User: What is the target?

Reply: It is a Nitrosopumilus output domain-containing protein from Nitrososphaerota, possibly just one domain of it.

User: Here is the target sequence: MRDLLKQYQCGELGYGDDRIKKALVTVTIEKILLDMGKTVYDKVIEKLNKNYNCYLTDCYENPEYLSKLLNELFGNASRSITKSIAEHLTEFETKESISRFVKVINH

And here is the starting minibinder, of 63 residues: ESAMVRIMREVARRIGERHPEFGRVAEEYVREKEAEGEEEFSEEEMETYRMMRPMLEILEEMQ

Predicted complex (target, then binder):
Amino acid sequence: MRDLLKQYQCGELGYGDDRIKKALVTVTIEKILLDMGKTVYDKVIEKLNKNYNCYLTDCYENPEYLSKLLNELFGNASRSITKSIAEHLTEFETKESISRFVKVINH
Amino acid sequence: ESAMVRIMREVARRIGERHPEFGRVAEEYVREKEAEGEEEFSEEEMETYRMMRPMLEILEEMQ
């Protein structure tokens, strides 16, 4: 089911909508990866843990982890993945933290 | 409780049916806003609701 998501503790990194923004970005990444396949999803989770000792939710504050990892795994194809993630977040880019996330993963 | 709080609580509950951790986060947000006792939501709170609704839609697509 979603046992891997139970490892993603949404700590109190702030109040108000920051926790909601983190959750939205995390769910978006998860959707795009799972649309590609469970094997892809599991590999990304594994690599985040091995390379950065972190969880998927940590990509919100560390978008470079995701972009570097996707490039390692998929080379030039990683651009279509990060573009798909960004497209789902376009309407929220009025929020500075989300705009920053999108800019980083597409560089 | 205001109509907006009621709507946000229902969305948070449905998020939690699919993703307990994010549902808890959303429900805690709604509880904090209910405790403030304001009848109108600020622009920031409305923007937060606009993020919660798509989050639920994404989770529903994953099922």

Where do they meet?

Reply: The site is mostly helical. The target's I20, A23, L24 and V27 form a nonpolar strip, flanked by its charged R19, E30 and K31 and a loop carrying F92 and K95. The binder covers it with its second and third helices. All structures and outcomes here are computed, with no affinity measured. Each variant is compared with the baseline, the best design so far.

User: What does F22->L do to the binder?

Reply: It makes it much less likely to bind, by the model. F22, in the second helix, rests against the target's A23, T26, V27 and T57, and with leucine no reliable complex emerges. The starting design may depend on the ring's broad surface, so F22 stays.

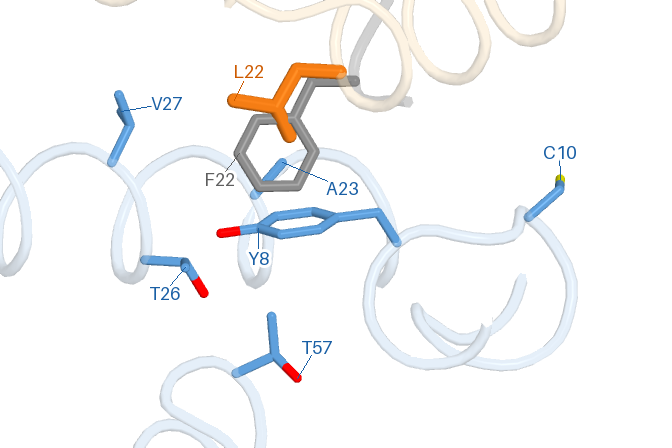
F22->L near the target's A23, T26, V27 and T57, with the old side chain gray, the new one orange and target residues blue. The close-ups each come from a single predicted structure, whose polar contacts are dashed; the description keeps to bonds found in a majority of the models.

User: What about V5->I with M8->F?

Reply: The predicted chance of binding hardly moves. Both positions are in the first helix and make no lasting target contact before or after. Neither mutation is kept.

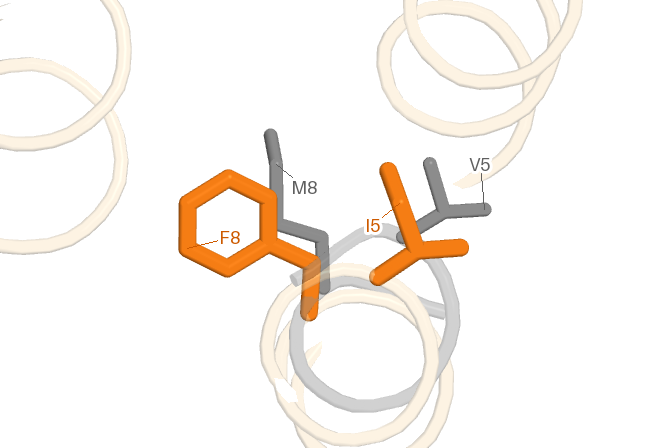
V5->I and M8->F, with no target residue near enough to draw.

User: And M52->F with P54->L?

Reply: This variant is much more likely to bind, by the model, and becomes the baseline. In the third helix, F52 keeps methionine's contact with the target's I20, while L54 reaches the target's L24 as well as F92. The binder's E47 and R50 also gain contact with F92, and its M51 with the target's K95. Better nonpolar coverage and removing a proline from a helix could both help, but the credit is shared.

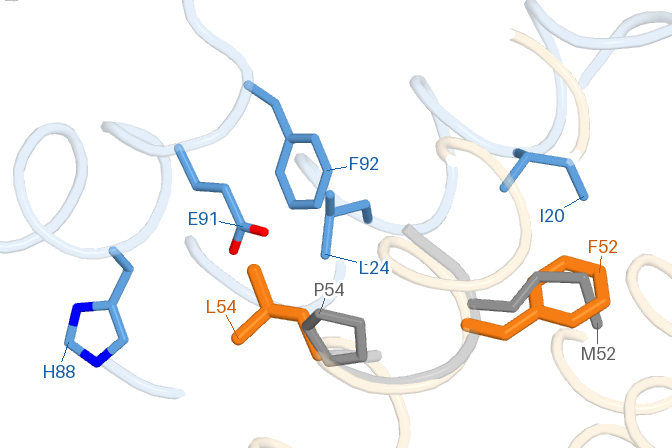
M52->F and P54->L beside the target's I20, L24 and F92.

User: How do R50->E and L54->F fare?

Reply: Binding becomes far less likely in the model, which finds no dependable pose. R50 forms a salt bridge with the target's E91 and touches its F92, while L54 lies against the target's L24 and F92. Glutamate may repel E91, or the new ring may fit poorly. Both mutations are dropped.

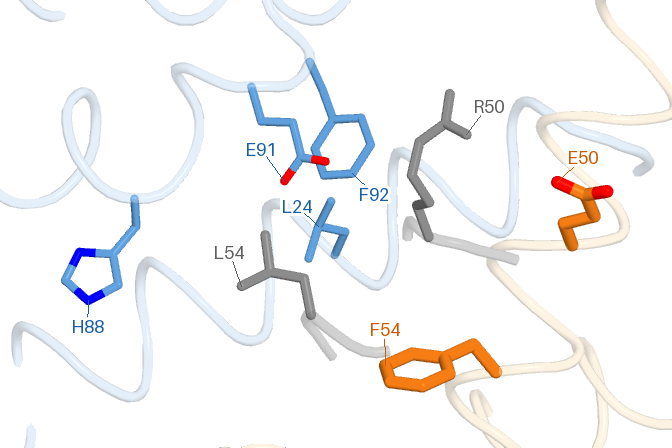
R50->E and L54->F overlaid on the baseline pose, near the target's L24, E91 and F92.

User: What happens with F52->W?

Reply: The model rates it much less likely to bind and cannot place it with confidence. F52 sits against the target's I20, where tryptophan's double ring may be too bulky. Phenylalanine stays.

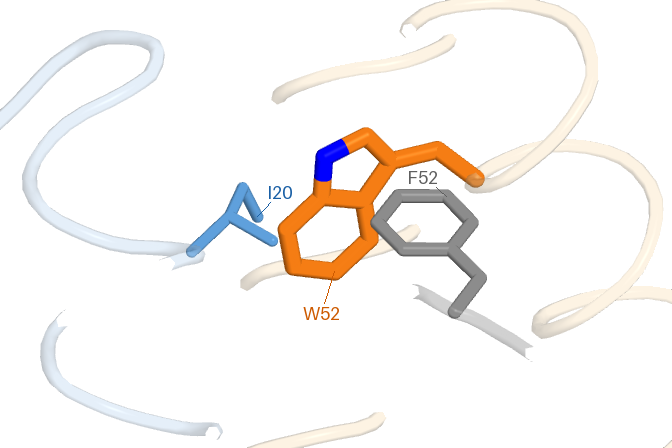
F52->W overlaid on the baseline pose, beside the target's I20.

User: And R50->L?

Reply: It is less likely to bind, by the model, and is set aside. Leucine still touches the target's F92 but cannot pair with its E91, and the binder's E47 loses contact with F92. This suggests that arginine's charge is useful here.

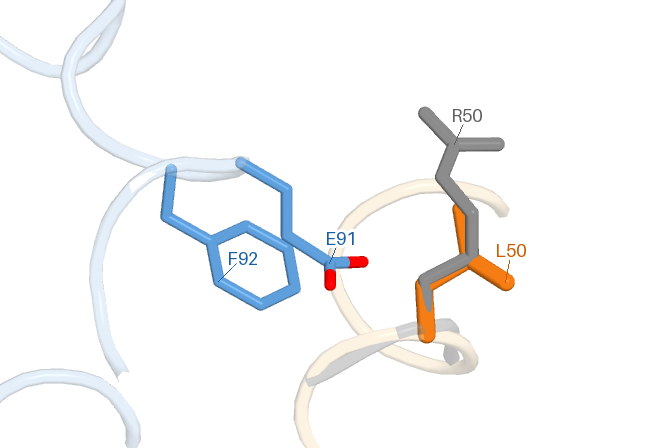
R50->L next to the target's E91 and F92.

User: What does M55->Y do?

Reply: Predicted binding is far less likely, with no convincing pose. M55, in the third helix, nestles against the target's A23 and L24. A rigid ring with a polar hydroxyl probably suits that nonpolar spot less than flexible methionine, which stays.

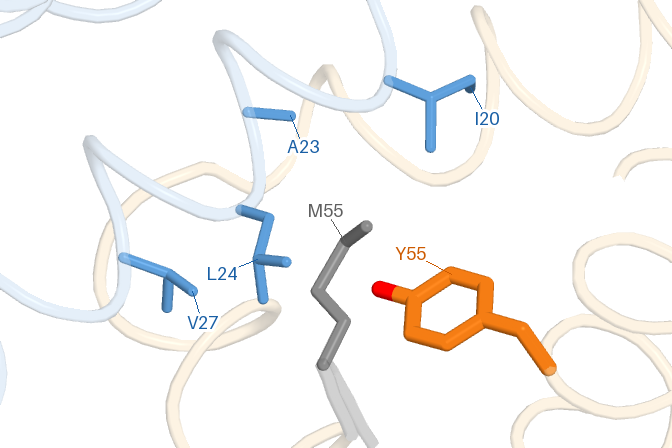
M55->Y overlaid on the baseline pose, near the target's I20, A23, L24 and V27.

User: How about E21->I with E28->Q?

Reply: By the model, binding is about as likely as before. In the second helix, I21 reaches the target's L5 and Y8, where glutamate has no steady partner. Q28 gives up a salt bridge with the target's R19 and only grazes it. The effects may cancel or both be small, and the baseline stands.

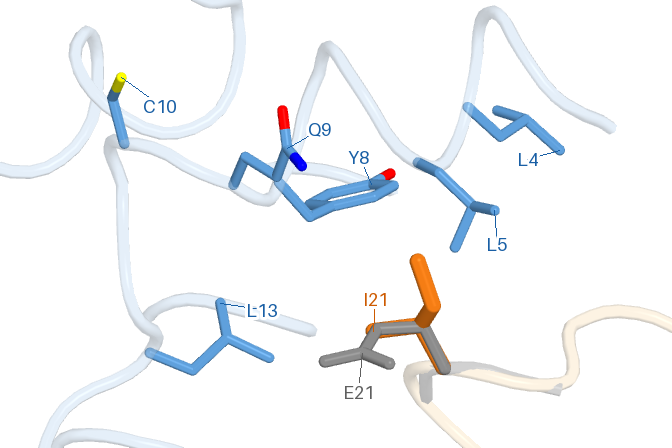
E21->I near the target's L5 and Y8.

User: What about Y29->H, E47->Q and M51->L together?

Reply: The variant is much less likely to bind, by the model, and is discarded. H29 keeps tyrosine's contact with the target's I20. Q47 loses a salt bridge with the target's K95 and only brushes that residue and F92. L51 retains the target's I20, K21, L24 and F92 but misses K95, and the binder's T48 loses I20. A looser hold on the target's loop may be responsible, though no single mutation can be blamed yet.

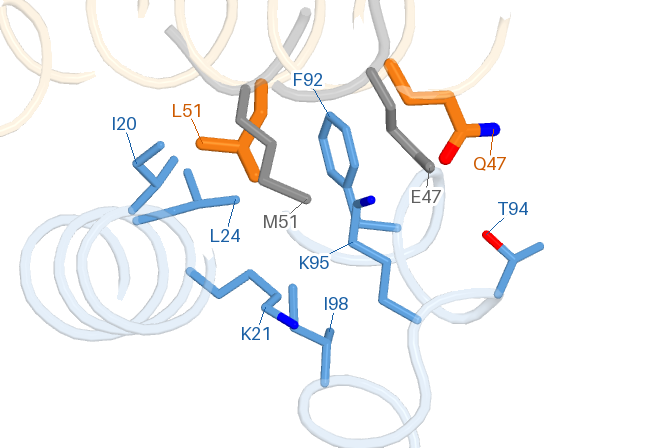
E47->Q and M51->L near the target's I20, L24, F92 and K95.

User: And E32->F, I58->Y and M62->N?

Reply: The model finds binding neither more nor less likely. F32 trades a salt bridge with the target's R19 for contact with its Y15. Y58 keeps the target's T28 and K31, loses V27 and reaches H88, hydrogen bonding to its backbone. N62 keeps the target's K31 and swaps E30 for L34, while the binder's E61 stops packing against K31. Gains may offset losses, and nothing is kept.

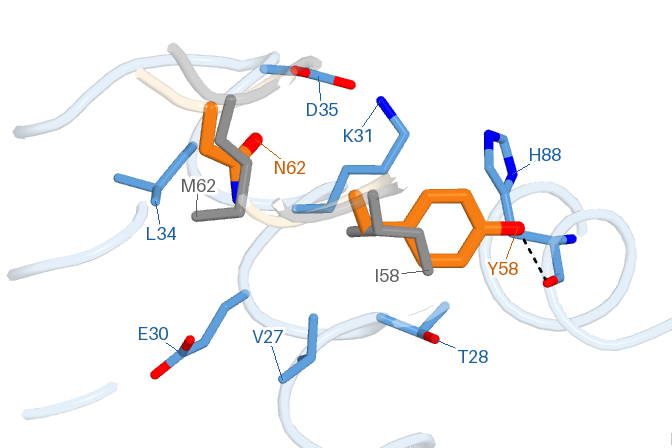
I58->Y and M62->N near the target's V27, K31, L34 and H88.

User: What comes of V25->I?

Reply: The predicted likelihood of binding is essentially unchanged. Either side chain leans from the second helix onto the target's R19. The binder's E47 gains a hydrogen bond to the target's T94 without evident benefit, so V25 remains.

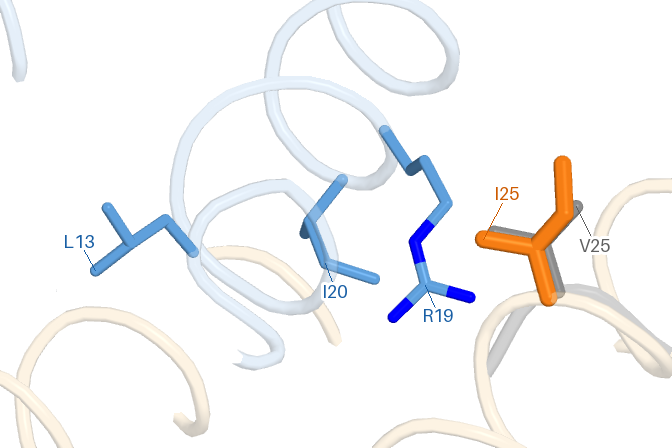
V25->I beside the target's L13, R19 and I20.

User: What about M51->L alone?

Reply: It is far less likely to bind, by the model. Leucine holds the target's I20, L24 and F92 but loses K21 and K95, and the binder's E47 loses its salt bridge with K95. Methionine's longer, unbranched chain seems better able to span the target's helix and loop. This mutation could account for the earlier triple variant's decline, and it is rejected.

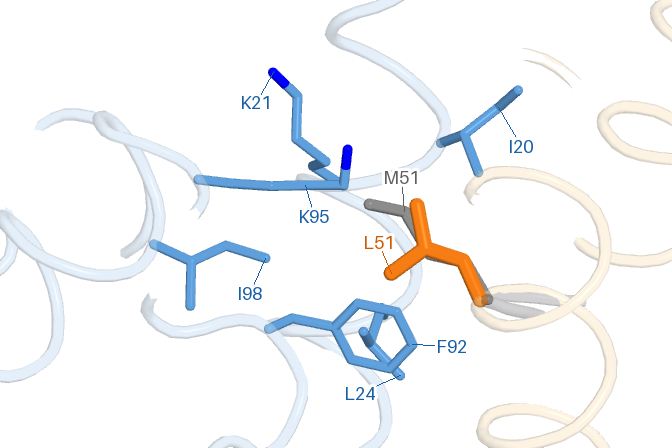
M51->L among the target's I20, K21, L24, F92 and K95.

User: And M51->S?

Reply: Here the model makes binding much less likely and settles on no trustworthy pose. Small, polar serine probably leaves a gap between the target's L24 and F92, supporting the case for methionine's reach. M51 stays.

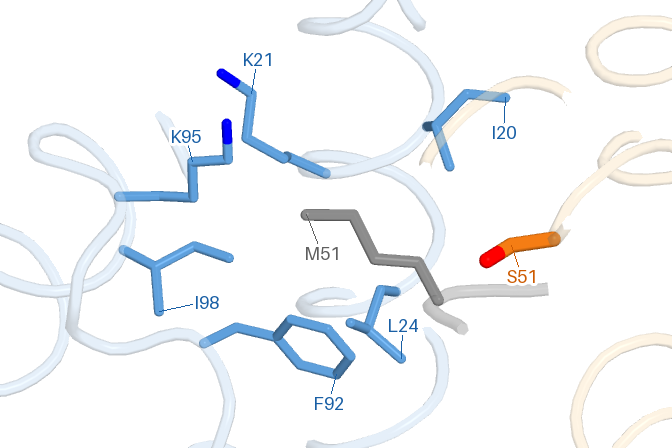
M51->S overlaid on the baseline pose, among the target's I20, L24, F92 and K95.

User: How do E21->F, E32->Y and T48->F fare?

Reply: Together they leave the design far less likely to bind, by the model. F21, like the glutamate it replaces, finds no steady partner, and Y32 loses the salt bridge with the target's R19. In the third helix, F48 keeps the target's I20 and adds its D17. A bulky ring beside that charge may be unfavorable, but the contacts don't single out a cause. The baseline holds.

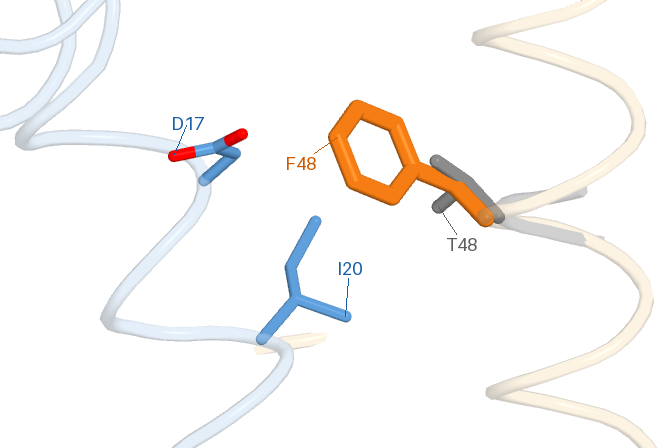
T48->F near the target's D17 and I20, with the old binder overlaid on the new pose.

User: What does L54->R do?

Reply: Binding becomes much more likely, by the model, and this is the new baseline. Arginine preserves leucine's contacts with the target's L24 and F92 and adds a hydrogen bond to the backbone of its H88. The long stem apparently supplies packing while the tip anchors it. Elsewhere, the binder's R18 forms a salt bridge and its H19 a hydrogen bond with the target's E30. The binder's F22 gains the target's K22, while F22 and the binder's L59 lose the target's V27, suggesting a small shift in seating.

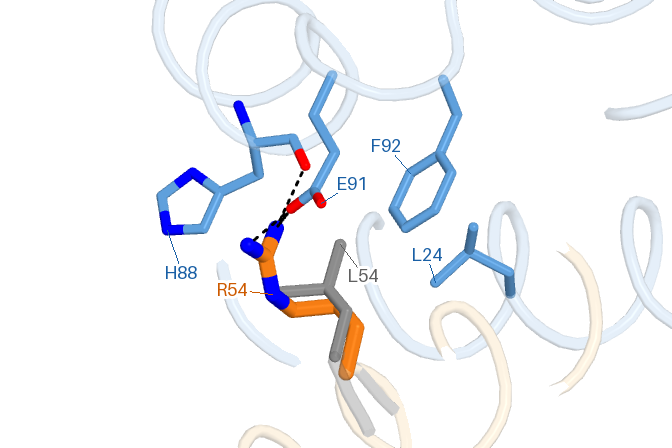
L54->R near the target's L24, H88, E91 and F92.

User: What about I15->L, F22->L and F41->W?

Reply: The model judges this variant more likely to bind, and all three mutations carry forward. L15, in the first helix, makes a new contact with the target's A23. L22 keeps the ring's contacts with the target's K22, A23, T26 and T57, and loop position 41 stays clear of the target. The binder's R18 also settles against the target's E30. No mutation can be credited alone, but F22->L, harmful at the start, is accommodated here, perhaps because its surroundings have changed.

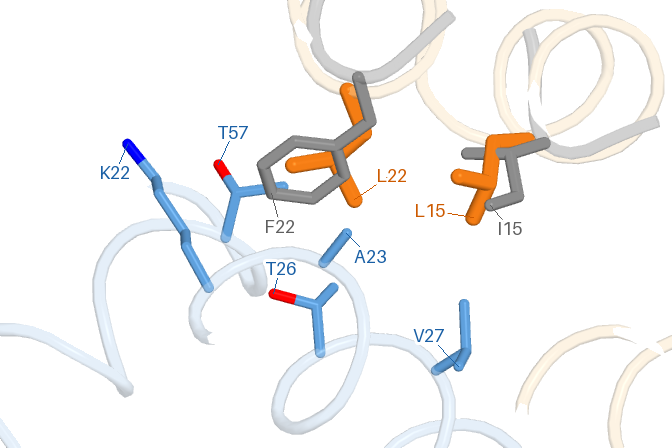
I15->L and F22->L near the target's K22, A23, T26 and T57.

User: And L15->I with L59->Y?

Reply: Binding is roughly as likely as for the baseline, by the model. I15 only skims the target's A23 and V27, while Y59 rests on V27, which leucine scarcely reaches. The binder's R54 loses the salt bridge it has in this baseline with the target's E91, and the binder's E61 and M62 stop packing against the target's K31 and E30, respectively. The tyrosine may compensate, but neither mutation is adopted.

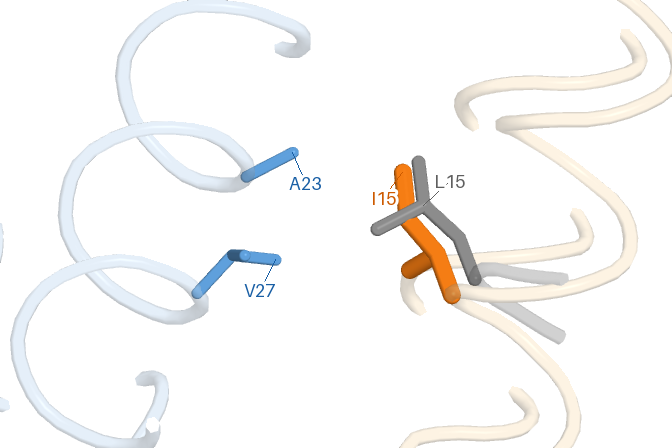
L15->I beside the target's A23 and V27.

User: How about A26->S with E47->T?

Reply: The model sees no real change in the chance of binding, so the baseline stays. S26, in the second helix, grazes the target's I20 as alanine does, along with A23, which the binder's L15 loses. T47 keeps contact with the target's F92 and K95, suggesting that position 47 needs no negative charge in this setting.

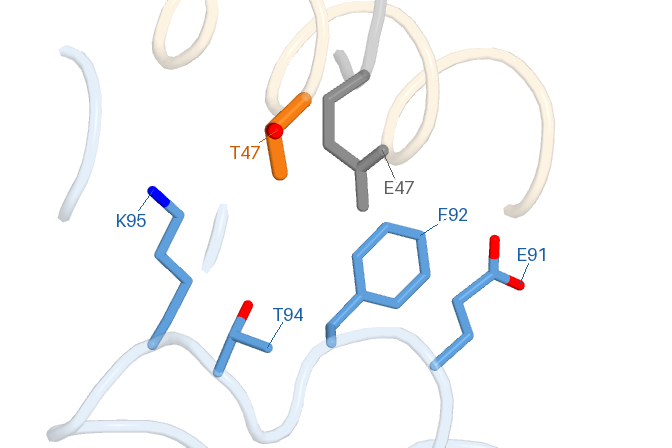
E47->T near the target's F92, T94 and K95.

User: What happens with R18->Q?

Reply: It is about equally likely to bind, by the model, and is not kept. This first-helix position exchanges packing and a salt bridge with the target's E30 for a hydrogen bond to its Y41, while the binder's M62 loses the target's L34. One polar contact may substitute for another.

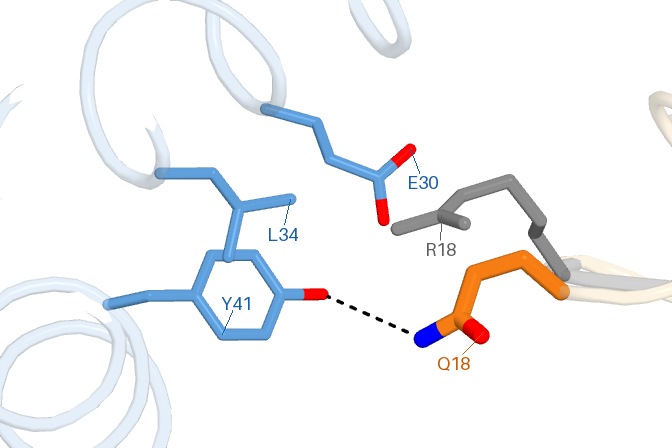
R18->Q near the target's E30, L34 and Y41.

User: Which design is best overall?

Reply: The one carrying I15->L, F22->L, F41->W, M52->F and P54->R. It has a confidently predicted interface and is much more likely to bind than the start, by the model.

Its sequence is: ESAMVRIMREVARRLGERHPELGRVAEEYVREKEAEGEEEWSEEEMETYRMFRRMLEILEEMQ

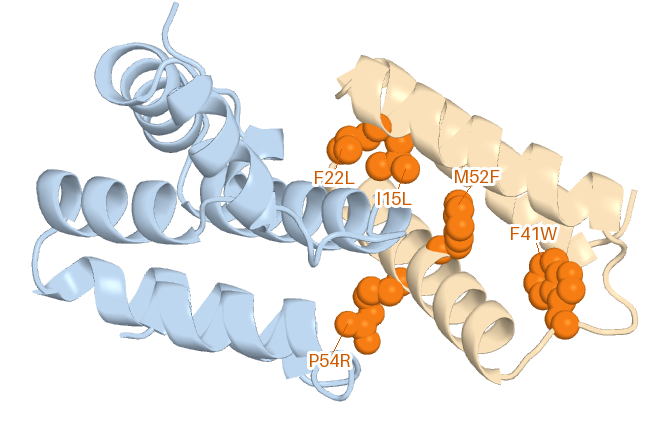
The whole final complex, with the target pale blue, the binder pale orange and side chains that differ from the start as orange spheres.

User: What does this target want from a binder?

Reply: The predictions favor a third helix that fits closely over the target's nonpolar strip. On the binder, that means flexible methionines at 51 and 55, phenylalanine at 52 against the target's I20, and arginine at 54 to cover the target's L24 and F92 while reaching H88 and E91. Arginine is also preferred to leucine at binder position 50. Position 22 carries a nonpolar side chain against the target's A23 and T26, with the suitable size depending on context.

The predictions disfavor leucine or serine at binder position 51, tryptophan at 52 and tyrosine at 55, as well as R50->E combined with L54->F. Binder positions 18, 25, 47, 58 and 62 appear more tolerant, and new contacts there bring no clear predicted gain.